Designing an antibody against an Enterococcus bacterial Ig domain

How does an antibody grip a surface where charged and greasy side chains sit side by side? This site, on a bacterial Ig domain-containing protein from Enterococcus, is mostly beta strand. It mixes basic residues (R32, K67, K82, R83, R84), acidic ones (E34, D36, D77) and hydrophobic or aromatic ones (L39, Y69, V71, F73, Y79). Covering a charge strips away its water, so a binder has to offer something in return.

The target sequence is MKYKRNIKMKEYTLGKDTHVSGELLGDIKTIRLEVDGELKRGSTLEFTDKTAFNYYAIDKIKNKHSKVYMVAFDDNDQYVLKRRVKIK

The starting antibody Fv is VH: EVQLVESGGGLVQPGGSLRLSCVASGLTFDDYAMSWVRQAPGKGLEWVSAIMEDGSDTYYSDSVKGRFTISRDSSMNTLYLQMDSLRVEDTAVYFCARIGVVYSKEQNRIWYYVAYWGQGTLVTVSS VL: QSVVTQPPSVSAAPGQKVTISCSGGSFNIDRYTVSWYQQLPGTAPKLLIYDNNKRPSGIPDRFSGSKSGTSATLDITGLQTGDEADYYCGTGMSSGTMGVFGGGTKLTVL

In silico complex, binder last:
């Protein structure tokens, strides 16, 4: 069964977590963190309908007021969607 | 077919308030950022406000900041603009806009543009 | 007045080509993506060009966009009387940056 493309994430606890963790749904090739409009280094994944991920983020998320998103790209390096990382 | 239908415009005195609505159909509403763009009579286009797909981030032009509030309701597929402390210079046709997204590899940045426009609702602020 | 400048009007005969410019002066338009919008008389705007030179589905290839240096252009070839409209360029919005529309250009087809 094919999933509609999506990103589902756990909350990120500043000062406790080192990674943003969650699940990619649908055919997503690359994820990249966006922090206050700046895209960070990506993590390339094999195509699958459902993929767990664990993205190292402690060096990128510095305060809880930053606008942080996880951004998905397809196999043509085109934007697919983004989802807000909830920071507590 | 994407359709954006605005309502709530009308005549109001300076200092008054209005709430604009935009009902969206033919799209998965929660996938898209939304915006209001206005056009004063005989004038050009001006960005008013934008709201991200999850509702967590909002943007306002300096001319409306502190007076206007953008919001969205996923259950109703509706975008809102609450306009308070209205001024004569706020007189315009207000367009609902569905925002498109493009990744610029050269600039390493995501950019937003208006992909679809509603037909607009007229707000007249007159004493 | 917009910090992004367009000529107030342009005109050409049916079948000819017209070029509409979009420039920022001290506003560095090269740092932004540029989109173009058509507004037919009495109607809402419609997207013609996004990301400098891309056409959405349904826009004929006689509309083309480009960006070079601090300037962007919209070219319209094979002019038709139905192309008579106002044309706006717009810079992209980004996180922390509000977009800017040009002042608009009225195209008359003579």

Numbering runs sequentially along each chain. Antibody residues are marked HC (heavy chain) or LC (light chain), and unmarked residues belong to the target. Every structure and every effect on binding here comes from a model's prediction, and none is measured. Each mutant is built on and compared with the current lead, initially the starting Fv.

What do HC Y103F and HC R109Q do together in CDR-H3? The tyrosine hydrogen-bonds to R32 and rests against L39 and F73, while the arginine only grazes G37 and L39. Predicted binding is unchanged, and the lead stands. Phenylalanine gives up the hydrogen bond but keeps both hydrophobic contacts, and glutamine stays peripheral. Neither the hydroxyl nor the charge appears essential.

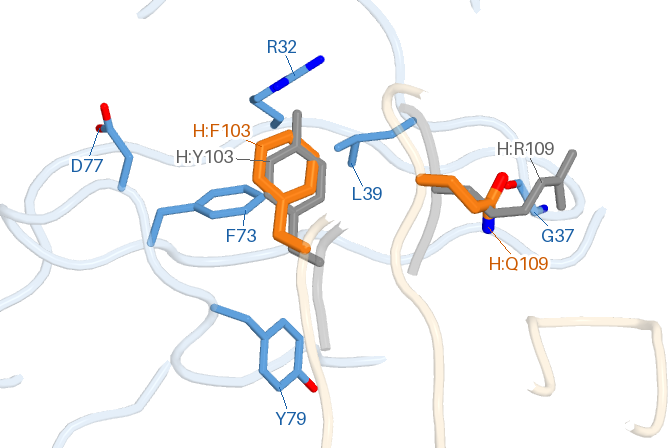
HC Y103F and HC R109Q near R32, G37, L39 and F73, with old side chains in gray, new ones in orange and target residues in blue. Only one of the repeated predictions is pictured each time, with dashes for its possible hydrogen bonds; the description keeps to bonds found in a majority of the models.

What about HC D31S, at a CDR-H1 aspartate that forms a salt bridge with K4? The prediction is about level, so the aspartate stays. Serine makes no lasting target contact. The bridge probably contributes little, as is common for charge pairs exposed to water.

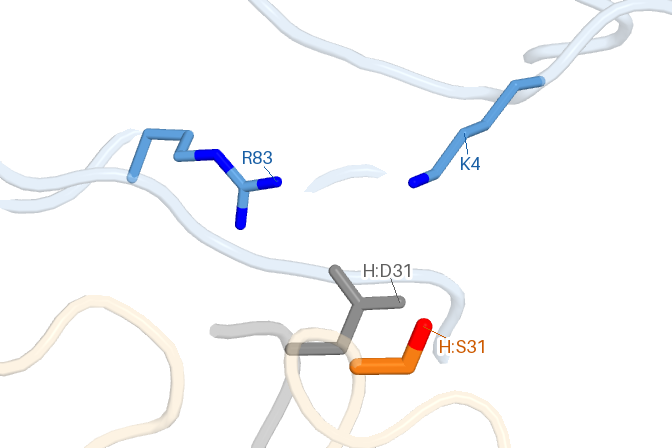
HC D31S with K4 and R83.

How does HC D57Q fare in CDR-H2? This aspartate forms salt bridges with K67 and R84 and hydrogen-bonds to Y69. The mutant is predicted to bind more weakly and is set aside. Glutamine still touches K67 and hydrogen-bonds to R84, but a neutral amide likely cannot replace a negative charge between basic side chains.

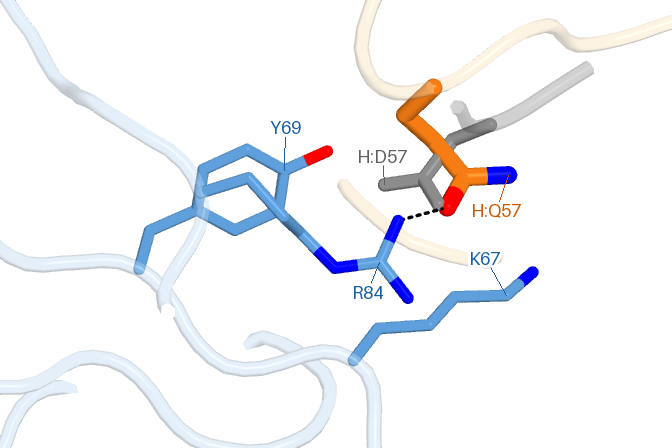
HC D57Q with K67, Y69 and R84.

What if that aspartate instead undergoes HC D57N, alongside LC S95D at a CDR-L3 serine that brushes D36 and G37? The pair comes out behind in the prediction and is dropped. Asparagine touches K67 and Y69 without the salt bridges, and the new LC aspartate sits near the like-charged E34. Either change could be responsible, though the first echoes the glutamine result.

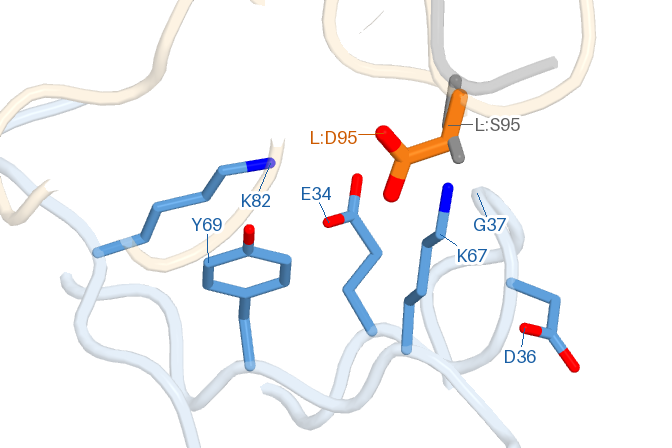
LC S95D with E34, D36, G37 and K82.

What happens with HC N108S, where a CDR-H3 asparagine hydrogen-bonds to R32 and the backbone of L39? This mutation is expected to enhance affinity, and the mutant becomes the current lead. Serine keeps the R32 bond, nestles against L39 and pairs with it backbone to backbone. The smaller side chain may let the loop settle closer.

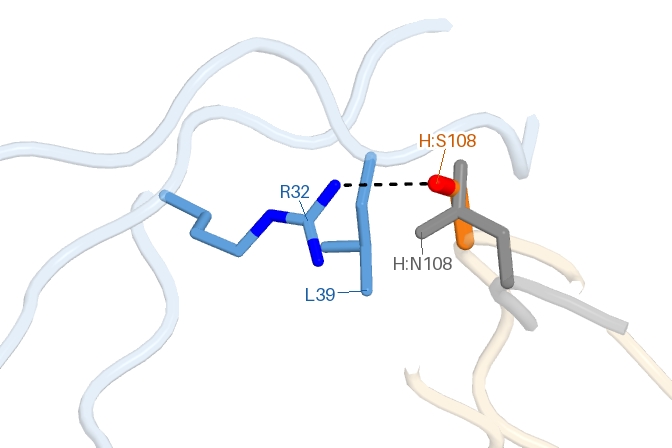
HC N108S with R32 and L39.

What does HC M52E do to a CDR-H2 methionine that hardly reaches Y69 and K82? Predicted binding is improved, and the mutation is carried forward. Glutamate forms a salt bridge with K82, while neighboring HC E53 gains contacts with L81, the K82 backbone and R83. Giving the lysine a charged partner seems to draw this loop onto the target strand.

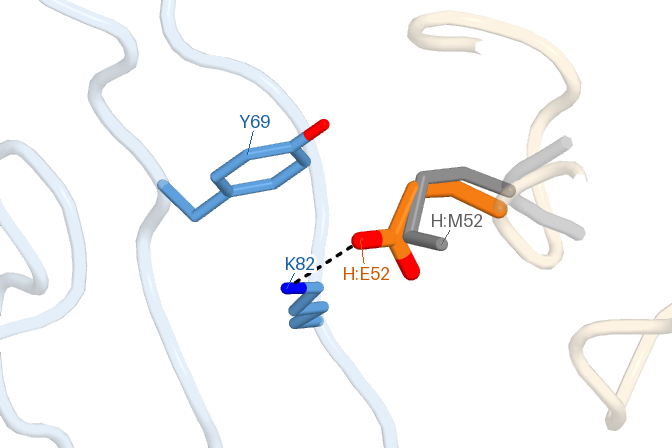
HC M52E with Y69 and K82.

How does HC Y103F behave alongside LC G96R? The tyrosine now touches D77 as well as R32, L39 and F73, and the CDR-L3 glycine has no regular contact. The mutant is predicted to bind far more weakly and is discarded. Arginine lies against D36, and both HC F103 and HC S108 lack their hydrogen bonds to R32. Since phenylalanine was tolerated earlier, suspicion falls on replacing a flexible glycine with a bulky cation, but that change is not tested alone.

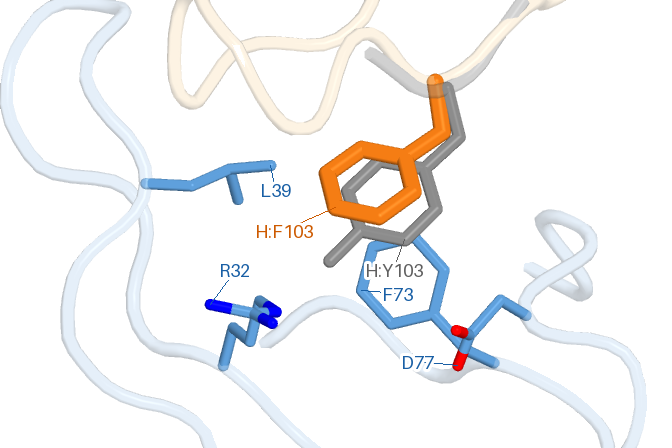
HC Y103F with R32, L39, F73 and D77.

What about HC D31N with LC S95T? In the current lead the aspartate only skims K4, and the serine is loosely near E34, G37, Y69 and K82. The pair comes out ahead in the prediction, and both mutations are kept. Asparagine rests on L81, while threonine hydrogen-bonds to E34 and K82 and touches Y69. A neutral hydroxyl plausibly suits a spot between opposite charges, although the credit cannot be divided.

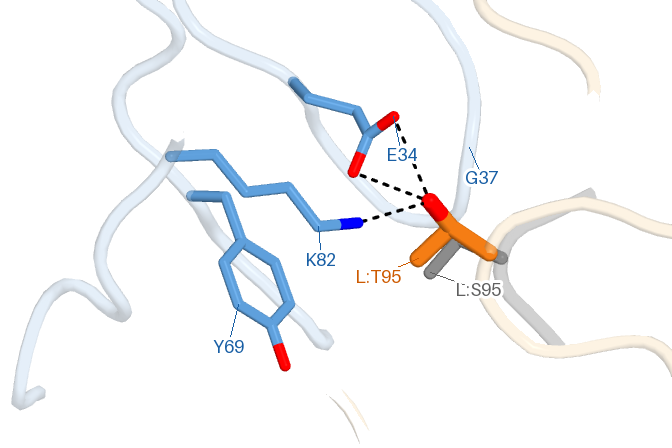
LC S95T with E34, G37, Y69 and K82.

What follows from HC Y103D and HC Y112G in CDR-H3? The first tyrosine bonds to R32 and covers L39 and F73, and the second hydrogen-bonds to K82. Predicted binding is sharply reduced, leaving the lead in place. The model cannot position this mutant reliably, so its contacts are unknown. Removing both rings probably costs hydrophobic cover and loop support.

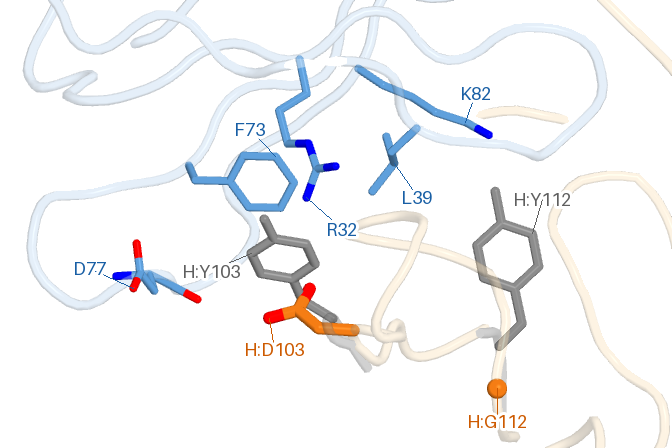
HC Y103D and HC Y112G laid onto the earlier design's pose, with R32, L39, F73 and K82.

What does HC E52S do, given that the glutamate touches Y69 and pairs with K82? It is expected to reduce affinity, so glutamate stays. Serine loses touch with the target, and HC E53 loses its hold on L81, the K82 backbone and R83. Glutamate now outranks both methionine and serine in the predictions, suggesting that charge and reach matter here.

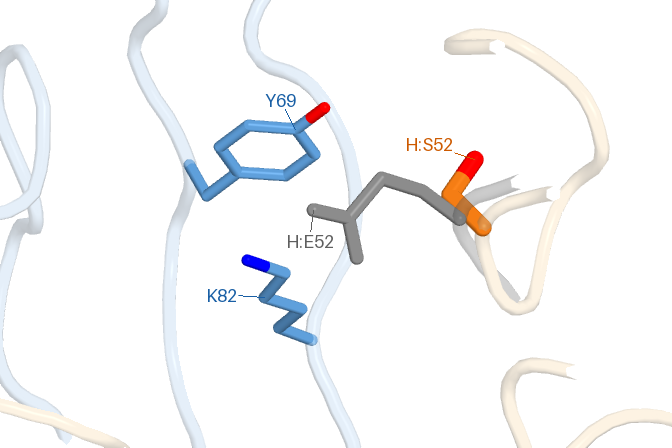
HC E52S with Y69 and K82.

How does HC Y103I fare in place of the ring beside R32, L39, F73 and D77? Predicted binding holds steady, and tyrosine is retained. Isoleucine still meets L39 and F73. Hydrogen bonds to R32 and the bridge from HC K105 to D77 disappear, while HC I110 gains contact with G37, L39 and V71. Hydrophobic bulk seems to be enough, perhaps helped by that rearrangement.

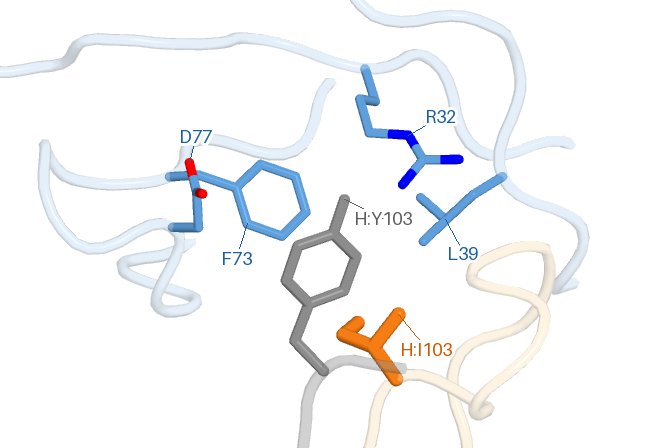
HC Y103I with R32, L39, F73 and D77.

What do HC E53G and HC I110L do together? The CDR-H2 glutamate contacts Y79, L81 and K82 and forms a salt bridge with R83, while the CDR-H3 isoleucine touches F73 and Y79. The mutant is predicted to bind more tightly and takes over as the current lead. Glycine makes no steady contact, but leucine spans L39, V71, F73 and Y79. In CDR-H1, HC N31 gains hydrogen bonds to Y79 and the V80 backbone, and HC Y32 meets Y79. Leucine may fit the patch better, glycine may make room for CDR-H1, or both.

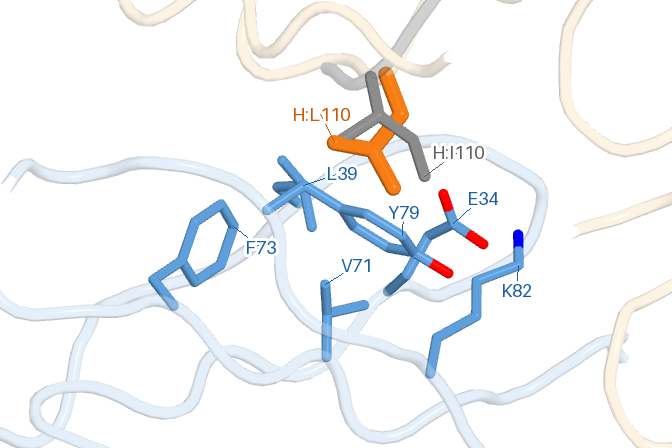
HC I110L with L39, V71, F73 and Y79.

What about HC S56T, at a CDR-H2 serine that hydrogen-bonds to Y69 and leans on R84? The prediction shows no real change, and serine stays. Threonine keeps the R84 contact without the hydrogen bond, suggesting that this bond is dispensable.

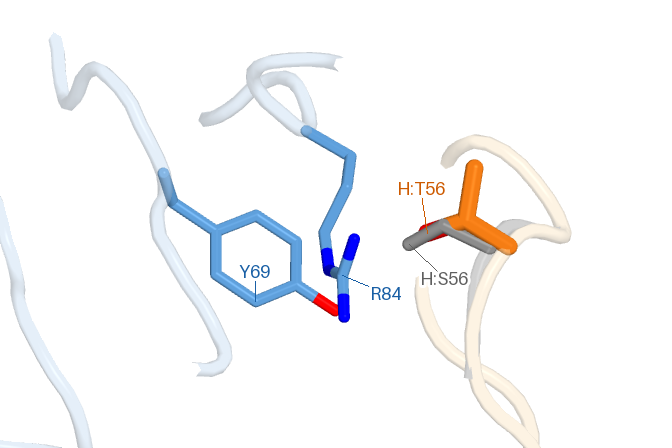
HC S56T with Y69 and R84.

What happens with HC D54N and HC L110R? The CDR-H2 aspartate touches R83 and bonds to the R84 backbone, and the leucine covers L39, V71, F73 and Y79. The mutant comes out far behind in the prediction and is not kept. Asparagine scarcely reaches R83. Arginine leaves the hydrophobic patch to form a salt bridge with E34, close to the positive K82, and HC D57 loses its bridge to K67. Lost hydrophobic contact and repulsion are likely costs, though the missing aspartate may also count.

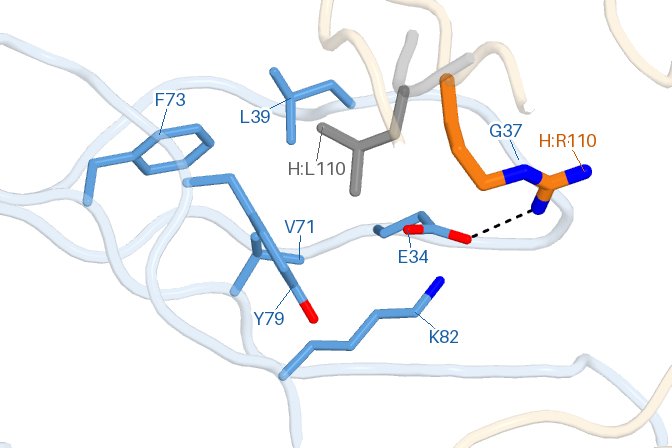
HC L110R with E34, L39, V71, F73, Y79 and K82.

How do HC T28E and HC Y32I fare in CDR-H1? The threonine is marginally near K4, and the tyrosine lies against Y79. Predicted binding is essentially the same, so neither mutation is adopted. Glutamate forms a salt bridge with R5, and isoleucine loses Y79. The changes may cancel, or both may matter little.

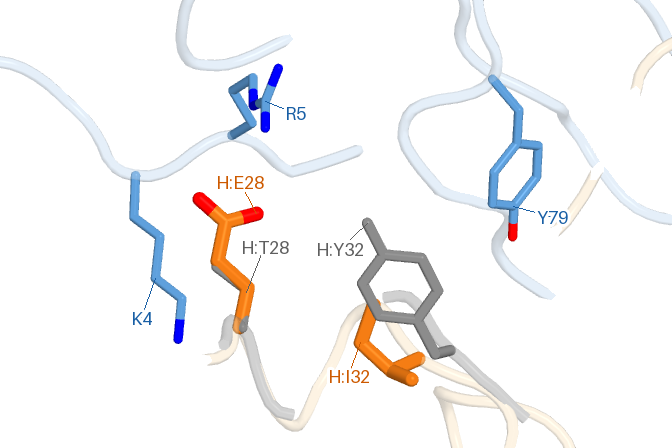
HC T28E and HC Y32I with K4, R5 and Y79.

What does HC S56M do at the serine beside Y69 and R84? Predicted binding is unchanged, and the lead remains. Methionine touches R84 and drops the hydrogen bond, much as threonine does. This position appears tolerant of differences in size and polarity.

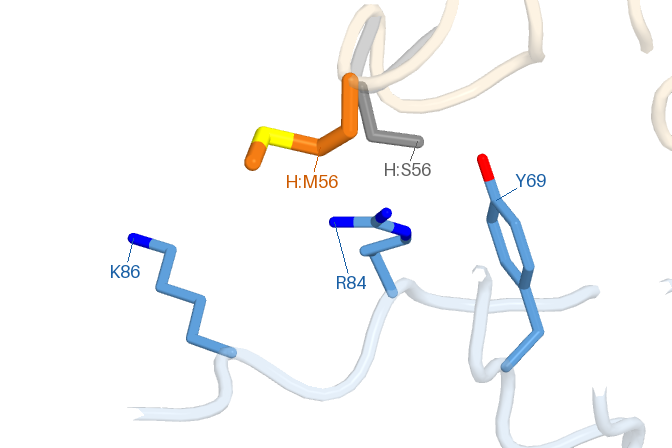
HC S56M with Y69, R84 and K86.

What about HC V101I with HC L110Q in CDR-H3? The valine touches Y79, and the leucine sits across the hydrophobic patch. The pair is expected to reduce affinity and is set aside. Isoleucine preserves the Y79 contact, but glutamine turns toward E34 and G37, and HC Y103 loses R32. As with arginine, a polar side chain abandons the patch, making it the likelier cause.

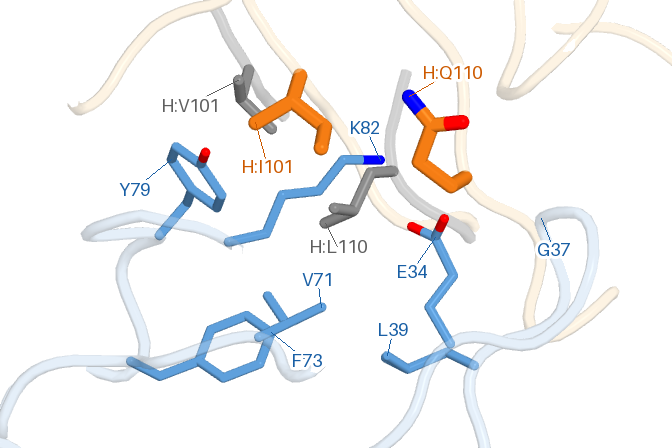
HC L110Q and HC V101I with E34, G37, L39, V71, F73 and Y79.

The best design overall carries HC D31N, HC M52E, HC E53G, HC N108S, HC I110L and LC S95T. It is predicted to bind far more tightly than the starting Fv, with a confidently modelled interface.

Its sequence is VH: EVQLVESGGGLVQPGGSLRLSCVASGLTFDNYAMSWVRQAPGKGLEWVSAIEGDGSDTYYSDSVKGRFTISRDSSMNTLYLQMDSLRVEDTAVYFCARIGVVYSKEQSRLWYYVAYWGQGTLVTVSS VL: QSVVTQPPSVSAAPGQKVTISCSGGSFNIDRYTVSWYQQLPGTAPKLLIYDNNKRPSGIPDRFSGSKSGTSATLDITGLQTGDEADYYCGTGMSTGTMGVFGGGTKLTVL

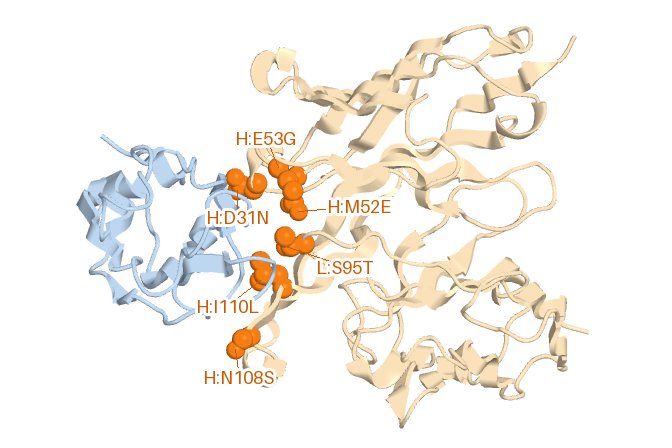
The whole final complex, with the target in pale blue, the binder in pale orange and side chains that differ from the start as orange spheres.

So what does this target want? The predictions favor acids at HC 52, facing K82, and HC 57, between K67 and R84. Over L39, V71, F73 and Y79, they favor hydrophobic CDR-H3 side chains, with leucine at HC 110 and tyrosine or a nonpolar substitute at HC 103. Serine at HC 108 allows backbone pairing with L39. With less certainty, since they arrived in paired mutations, the predictions favor threonine at LC 95 between E34 and K82, asparagine at HC 31 and glycine at HC 53. HC 56 is permissive.

The predictions argue against neutralizing HC 52 or HC 57. Paired mutants also warn against polar side chains at HC 110, an acid at LC 95, arginine at LC 96, and removing the rings at HC 103 and HC 112 together. Salt bridges to K4 or R5 show no clear predicted benefit, so a basic residue nearby is not reason enough to add an acid.